# A nanobody against acyl carrier protein, one substitution at a time

Our target today is acyl carrier protein from Streptomyces. Every structure and every binding outcome I describe comes from computer prediction; none of it has been measured.

The target, numbered from its first residue: MSGKDLTVGDVVEVIVELLATERDISAEAMMAELSTGGDMLPIDSLLLQEILVRVEERFDVQLPDTIETARSMASVRTFAEAIVDACRKEQQ

The starting nanobody, our first reference, numbered sequentially along the chain: QVQLQESGGGSVQAGGSLRLSCVASGSTSNIAIMDWYRQAPGKQRELVAGISKGGRALYGDFVKGRFTISRDNAKNTVYLQMDSLKPEDTAVYYCAAIEKSSSGSRRTYWGHGTQVTVSS

Backbone model:
Amino acid sequence: MSGKDLTVGDVVEVIVELLATERDISAEAMMAELSTGGDMLPIDSLLLQEILVRVEERFDVQLPDTIETARSMASVRTFAEAIVDACRKEQQ
Amino acid sequence: QVQLQESGGGSVQAGGSLRLSCVASGSTSNIAIMDWYRQAPGKQRELVAGISKGGRALYGDFVKGRFTISRDNAKNTVYLQMDSLKPEDTAVYYCAAIEKSSSGSRRTYWGHGTQVTVSS
Repeated sequence: MSGKDLTVGDVVEVIVELLATERDISAEAMMAELSTGGDMLPIDSLLLQEILVRVEERFDVQLPDTIETARSMASVRTFAEAIVDACRKEQQ
Repeated sequence: QVQLQESGGGSVQAGGSLRLSCVASGSTSNIAIMDWYRQAPGKQRELVAGISKGGRALYGDFVKGRFTISRDNAKNTVYLQMDSLKPEDTAVYYCAAIEKSSSGSRRTYWGHGTQVTVSS
């Protein structure tokens, strides 16, 4: 799968799986909790790096060695959008 | 246990540069990530930059290319090169290290902080 084929939904799925594992709950339960929230998620930098590695492995894409995160990362979706954008730029 | 010691803070004029260092000591073999955070008075602590063992860097979007994080694994040291400093960068800067054990347990260690002051 090239970087142009990677979708926000694909990345959200990875994020939800990793968050669910960290909290020892099902992905379905994690998704339900996230669908009600609009607040910034307490995601540490290790989890961010683990998400990037998992995206590269699952979708066979290459992400850049430098990634900017939004100061006010308010949702899983916002972070997923940043990853997809970074992937598209790396393909250019 | 891991102990973190920051250095390199100080006062500079806007447009100036500083280089922060953070030395990790103790049982450092399981450190996966080293970060710089900052906190200004009355504000929440925010990620400035983080770097993995593999060297991938994350930056807060406010950095806009002005700062560079780097890591010297042989010295257990992380650096933050800060260029084009602005008064808005005035804060206490904290080093953090995230340990992940072979069992998957996670622990974050914090340094005591170093003050950076940028005058206009």

## 1. R106I

We begin in CDR3, with R106I. What this mutant does to predicted binding, relative to the reference, is reduce it, and by a large margin. In the reference, the binder's R106 forms salt bridges with the target's E22, D44 and E50, and its side chain also rests against E22 and L46. With isoleucine there, the model no longer settles on a confident placement, so we have no new contacts to read. The likely reason is charge: isoleucine is greasy and neutral, and cannot answer those acids. The reference stays as it is.

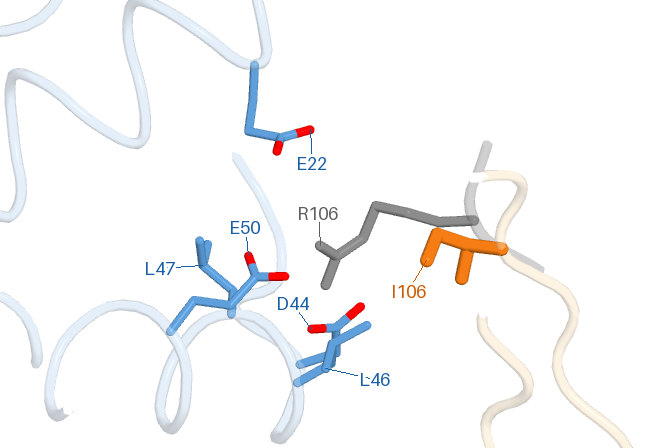
Close-up of R106I, with the old side chain in gray, the new one in orange and the target's E22, D44, L46, L47 and E50 in blue. Here and below, any dashes link polar atoms that lie close in one sampled model; the description keeps to bonds found in a majority of the models.

## 2. R106E

Same position, different chemistry: R106E. Against the reference, the prediction is much weaker binding. Again the model offers no placement we can trust. Arginine's positive charge sits among the target's E22, D44 and E50, and glutamate brings a negative charge to that same acidic cluster. Repulsion is the natural inference, though without a dependable pose we can't watch it happen. We keep the reference.

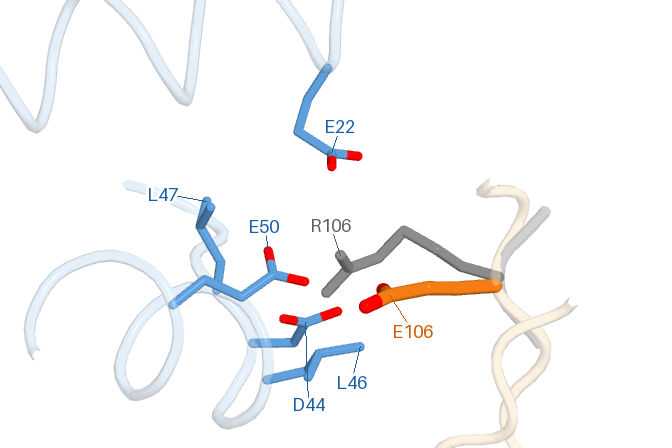
Close-up of R106E laid onto the earlier design's pose, with the target's E22, D44, L46, L47 and E50.

## 3. S52A

Now over to CDR2, and S52A. If this mutant is tested, it should come out about level with the reference, going by the prediction. The binder's S52 lies against the target's Q49, and A52 does the same. What serine loses is its hydroxyl, and that hydroxyl makes no hydrogen bond to the target in the model. So it is plausible that a small side chain is all this contact uses. With no gain predicted, S52 stays in the reference.

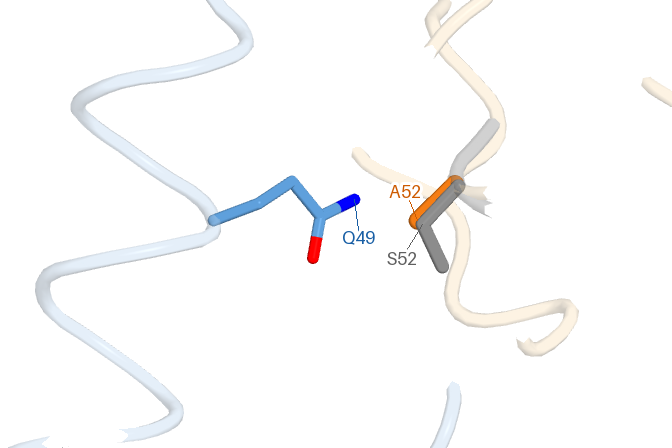
Close-up of S52A, with the target's Q49.

## 4. Y59M

Staying in CDR2, the next mutant is Y59M. Scoring it suggests better binding to the target than the reference gives, so M59 is carried forward into a new reference.

The main contacts at this position hardly change. Y59 touches the target's T66 and hydrogen-bonds through its backbone to I67 and T69, and M59 keeps all of that. The differences are next door: A57 now touches T66, and L58 reaches S45 and T69, while D61 loses its packing against R71. A flexible, nonpolar methionine may let its neighbors settle more closely, but that is an inference from modest shifts.

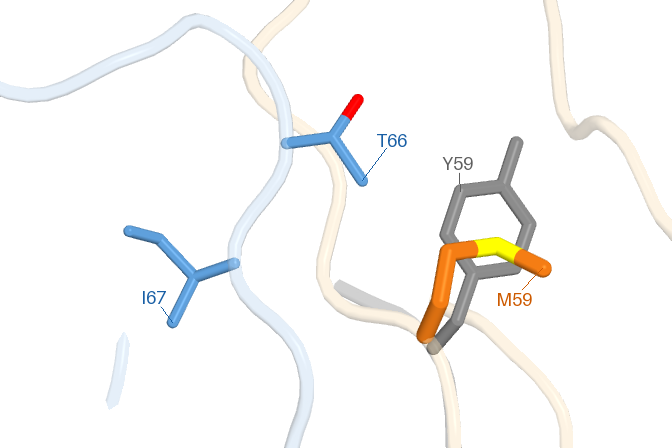
Close-up of Y59M, with the target's T66 and I67.

## 5. S52R + G55R

Here two CDR2 substitutions arrive together: S52R + G55R. What the pair does to predicted binding, relative to the reference, is reduce it sharply.

That may surprise you, because the contacts look richer. S52 only rests on the target's Q49, while R52 touches Q49 and V53 and forms a salt bridge with E56. G55 makes just a marginal contact with D65, and R55 packs there and forms a salt bridge too. Against that, L58 loses S45, and M59 loses a backbone hydrogen bond to T69. Those losses look small beside the predicted drop, so the contacts don't really explain it. Nor can we say which arginine matters more. The reference is unchanged.

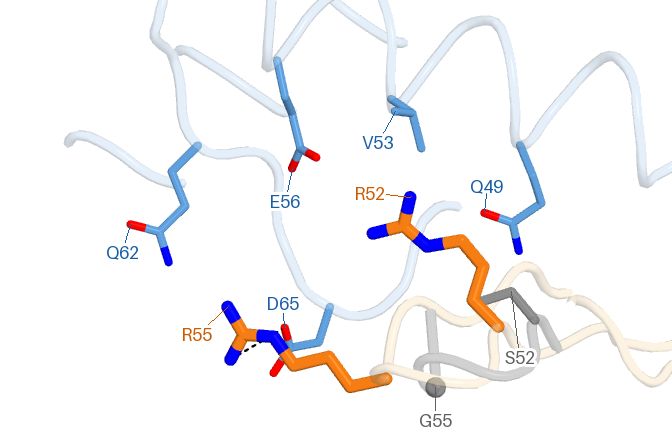
Close-up of S52R + G55R, with the target's Q49, V53, E56, Q62 and D65.

## 6. I33S + L58S

Another pair, this time spanning two loops: I33S in CDR1 + L58S in CDR2. Against the reference, the computed result is weaker binding.

I33 packs on the target's L46 and Q49; S33 turns to S45 instead, with a hydrogen bond. L58 lies across S45, L48, Q49, I67 and T69, and S58 leaves only faint contacts there. D35 does gain a hydrogen bond to the backbone of S45, but R56 gives up its hydrogen bonds to Q49 and P64, and M59 lets go of T66. The plausible reading is that small polar serines replace greasy contact with hydrogen bonds that don't make up for it. The two substitutions aren't separated, so the blame is shared. Both stay out of the reference.

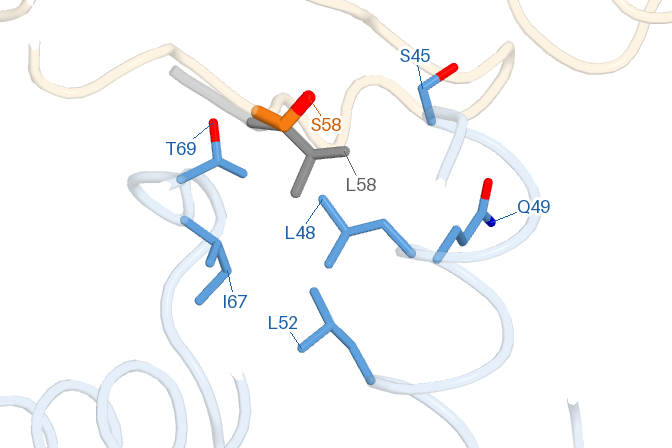
Close-up of L58S, with the target's S45, L48, Q49, L52, I67 and T69.

## 7. A57W

Back to a single substitution in CDR2: A57W. If it is tested, the prediction is that it comes out far behind the reference.

The position's own contacts survive. Like A57, W57 pairs through its backbone with the target's D65 and I67 and touches T66. It is the neighbors that suffer: L58 loses Q49 and T69, and M59 loses T66, though I33 picks up S45. Tryptophan is vastly bigger than alanine, so crowding is a reasonable guess. A57 remains in the reference.

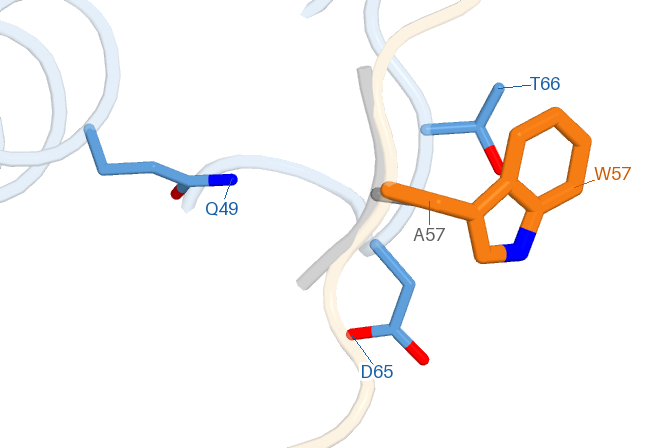
Close-up of A57W, with the target's Q49, D65 and T66.

## 8. S52D

We return to position 52, now with S52D. Scoring this mutant suggests much poorer binding to the target than the reference.

S52 rests on the target's Q49. D52 has no lasting contact with the target at all, and the whole binder shifts its pose. R56 comes off Q49, L58 comes off I67, and D61 comes off T69. The target's surface here is rich in acids, with E56 not far away, so an added negative charge is probably unwelcome. The reference keeps its serine.

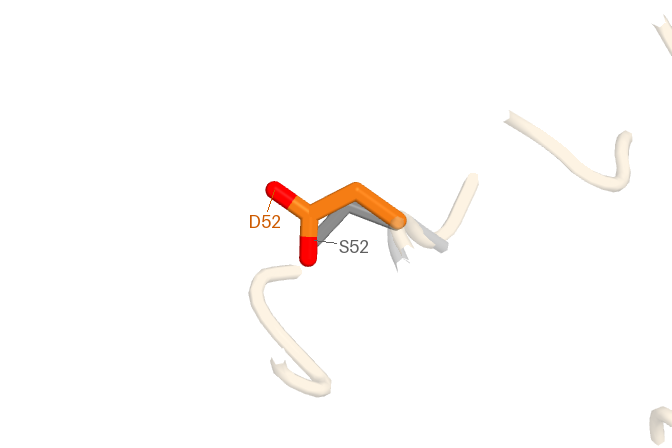
Close-up of S52D, with the old binder laid onto the new pose and no target residue close enough to be drawn.

## 9. G50S

A little earlier in CDR2 we have G50S. What this mutant does to predicted binding, relative to the reference, is essentially nothing.

G50 has no lasting contact with the target, and S50 only grazes S45 and Q49. Around it there is some reshuffling: L58 gains L52 but loses S45, A32 loses L46, and R56 loses its packing on Q49. Serine is small, which may be why the model accommodates it without a clear gain or penalty. G50 stays.

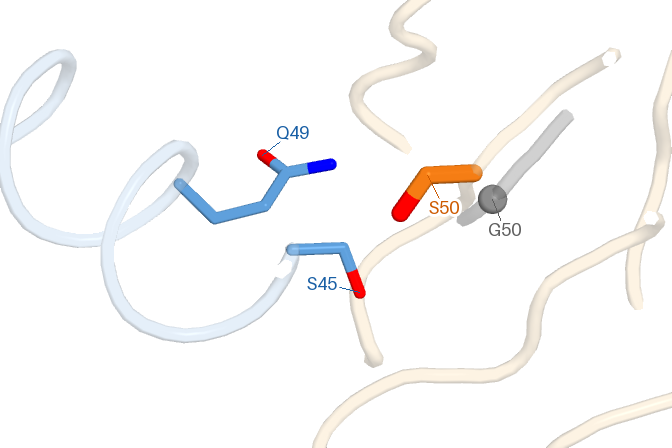
Close-up of G50S, with the target's S45 and Q49.

## 10. R56P

Next, still in CDR2, is R56P. Against the reference, this is predicted to be far weaker.

Look at what R56 is doing. Its side chain forms a salt bridge with the target's E56, hydrogen-bonds to the backbone of P64, and packs on Q49 and D65, while its backbone hydrogen-bonds to Q49. With proline, the model gives no dependable placement. Proline carries no charge, so it cannot replace the salt bridge to E56, and that alone may cost a good deal. R56 stays in the reference.

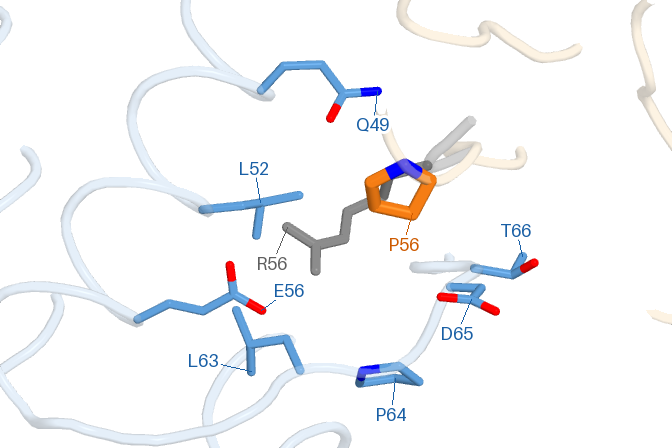
Close-up of R56P laid onto the earlier design's pose, with the target's Q49, L52, E56, L63, P64, D65 and T66.

## 11. A57I + I98K

This mutant joins two loops: A57I in CDR2 + I98K in CDR3. If it is tested, it should come out ahead of the reference, according to the prediction, and both substitutions are carried forward.

At position 57, isoleucine keeps everything alanine has: the backbone pairing with the target's D65 and I67, and the touch on T66. Position 98 changes more. I98 packs on D44 and L46; K98 still packs on L46, but now forms a salt bridge with D44 and a hydrogen bond to S45. A positive charge beside an acid makes good sense. Some contacts do go: A32 leaves L46, L58 leaves T69, and M59 leaves T66. Because the substitutions come together, we can't assign the predicted gain to either one.

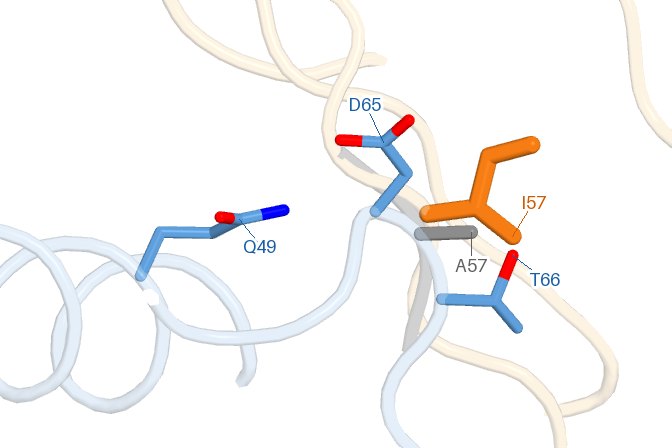
Close-up of A57I, with the target's Q49, D65 and T66.

## 12. M59Y

Now position 59 again, in the new background: M59Y. Scoring it suggests poorer binding to the target than the reference.

On contacts alone you might expect otherwise. M59 has its backbone pairing with the target's I67 and T69; Y59 has that too, plus packing on T66 and a further backbone hydrogen bond to T69. So the listed contacts don't account for the result. What we can say is that it agrees with the earlier Y59M comparison: in both backgrounds, methionine is predicted to do better than tyrosine. M59 stays.

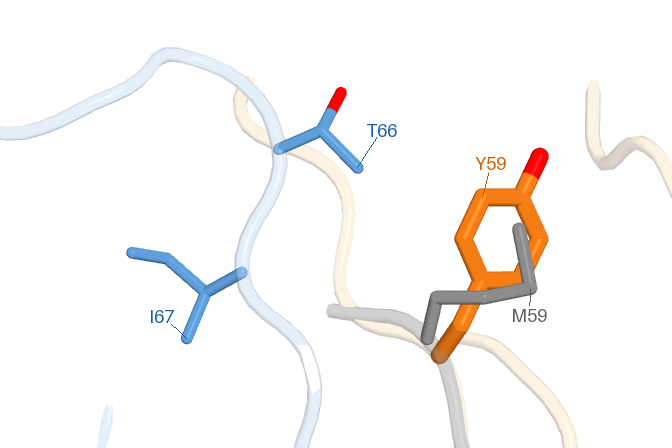
Close-up of M59Y, with the target's T66 and I67.

## 13. K100R

Over in CDR3, the substitution is K100R. What this mutant does to predicted binding, relative to the reference, is improve it, and R100 enters the new reference.

K100 packs on the target's E50 and forms a salt bridge with it. R100 keeps that salt bridge, adds one with E22, and packs on L46. Nearby, R106 also gains packing on D44. Both side chains are positive, but arginine's broader charged group may be better at serving two acids at once. This time the substitution stands alone, so the predicted gain belongs to it.

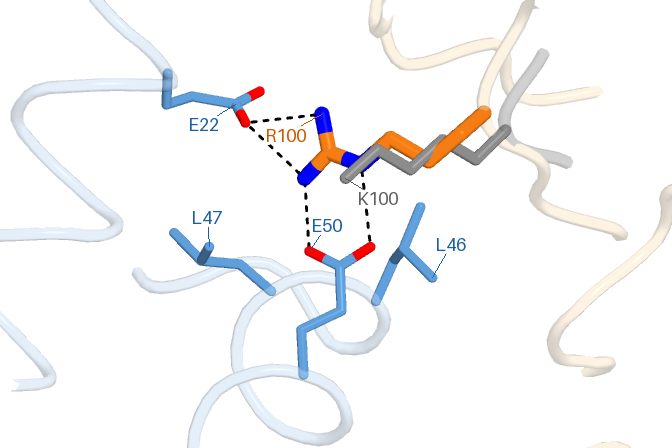
Close-up of K100R, with the target's E22, L46, L47 and E50.

## 14. S52M + L58V

Two CDR2 positions change here: S52M + L58V. Against the reference, the prediction is much weaker binding.

In the reference, S52 rests on the target's Q49, and L58 packs on S45, L48, Q49 and I67. In the mutant, neither position has a placement we can rely on. Valine is shorter than leucine and methionine is longer than serine, so a poorer fit at either site is possible, but the pair doesn't tell us which. The reference holds.

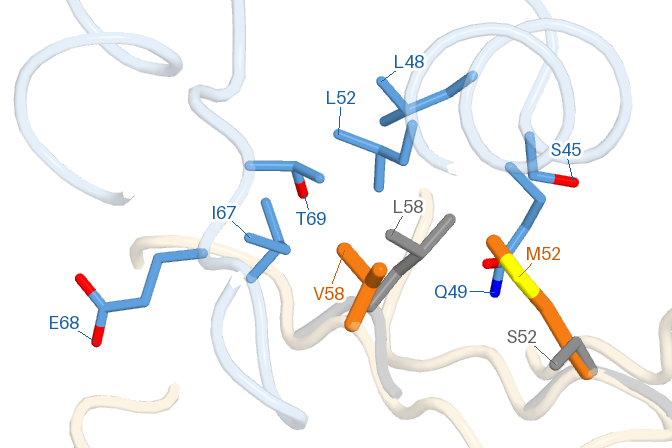
Close-up of S52M + L58V laid onto the earlier design's pose, with the target's S45, L48, Q49, L52, I67, E68 and T69.

## 15. R106N

Position 106 comes round once more, with R106N. If this mutant is tested, the expectation is that it falls behind the reference.

R106 forms salt bridges with the target's E22 and D44 and packs on D44 and L46. N106 keeps only the packing on L46. Its neighbors loosen too: R100 loses E22 and L46, and K98 loses its packing on L46, while D61 gains A70. Asparagine is polar but uncharged, so it probably can't replace arginine's attraction to the acids. R106 remains.

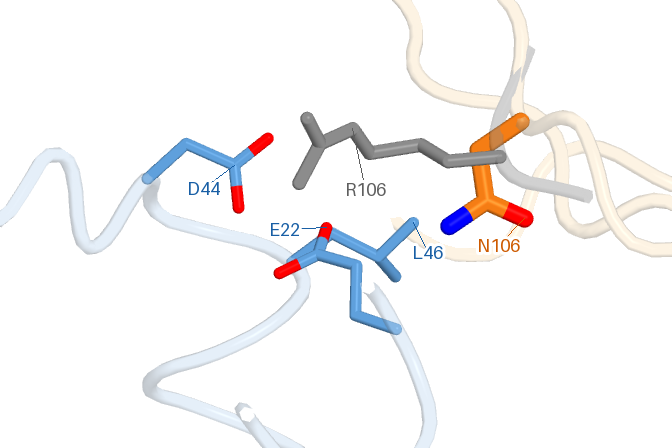
Close-up of R106N, with the target's E22, D44 and L46.

## 16. L58H

Next, L58H, a single substitution in CDR2. Scoring it suggests far poorer binding to the target than the reference.

L58 lies against the target's S45, L48, Q49 and I67, a patch that includes greasy side chains. With H58, the model finds no placement it is sure of. Histidine is more polar than leucine, and so likely a poorer partner for L48 and I67. L58 stays in the reference.

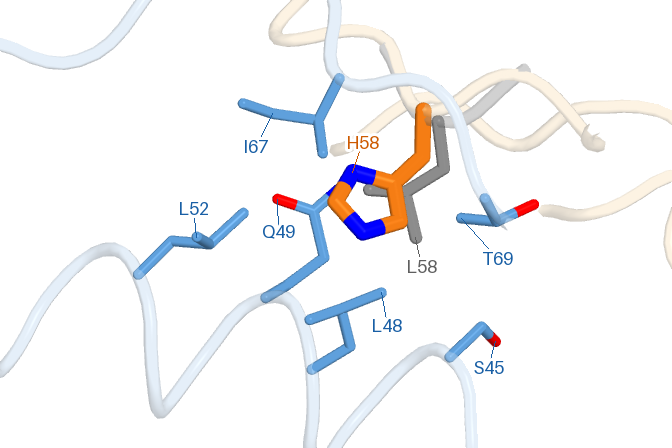
Close-up of L58H laid onto the earlier design's pose, with the target's S45, L48, Q49, L52, I67 and T69.

## 17. I57V

And at position 57, I57V. What it does to predicted binding, relative to the reference, is close to nothing.

V57 repeats the contacts of I57: backbone pairing with the target's D65 and I67, and packing on T66. The only listed loss is S52's packing on Q49. Valine and isoleucine are both branched and greasy, so the similarity is unsurprising. I57 stays.

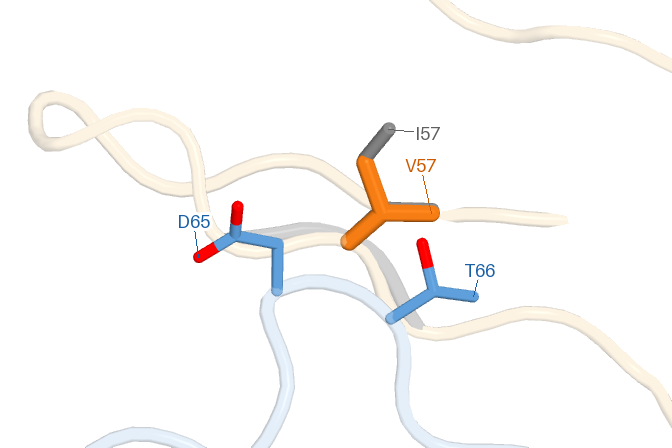
Close-up of I57V, with the target's D65 and T66.

## Where we end up

The best design overall is the reference from K100R. It carries Y59M, A57I, I98K and K100R, and is predicted to bind far better than the starting nanobody.

The final nanobody: QVQLQESGGGSVQAGGSLRLSCVASGSTSNIAIMDWYRQAPGKQRELVAGISKGGRILMGDFVKGRFTISRDNAKNTVYLQMDSLKPEDTAVYYCAAKERSSSGSRRTYWGHGTQVTVSS

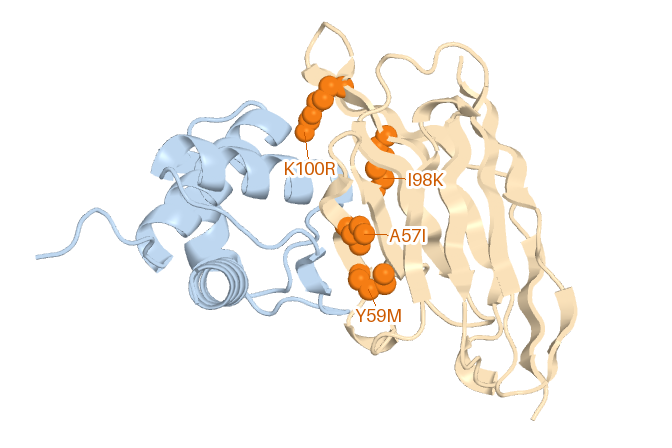
The whole final complex, with the target in pale blue, the binder in pale orange and the side chains that differ from the start as orange spheres.

## What this target wants from a binder

So what do the predictions favor? First, positive charge in CDR3, facing the target's E22, D44 and E50. R106 is the clearest case: isoleucine, glutamate and asparagine are all predicted to be worse. At position 100, arginine is preferred to lysine. Lysine at 98 fits the same picture through D44, but it arrives with A57I, so its own share is unknown.

Second, a greasy leucine at 58, against L48 and I67. Histidine alone is predicted to be far worse; serine and valine also do badly, though each is tested with a partner. I33 looks like part of the same greasy contact, but it is only tested alongside L58S.

Third, careful sizing in the rest of CDR2. Position 52 accepts serine or alanine, while aspartate is predicted to hurt badly; arginine and methionine appear only in losing pairs. Position 57 takes isoleucine or valine equally, and tryptophan looks too large. Position 59 favors methionine over tyrosine, for reasons the contacts don't show. R56, with its salt bridge to the target's E56, is worth keeping, at least over proline.

What should you avoid? Negative charge facing these acids, bulk at 57, and the assumption that more salt bridges mean a better binder. S52R + G55R gains salt bridges, and is still predicted to be much worse.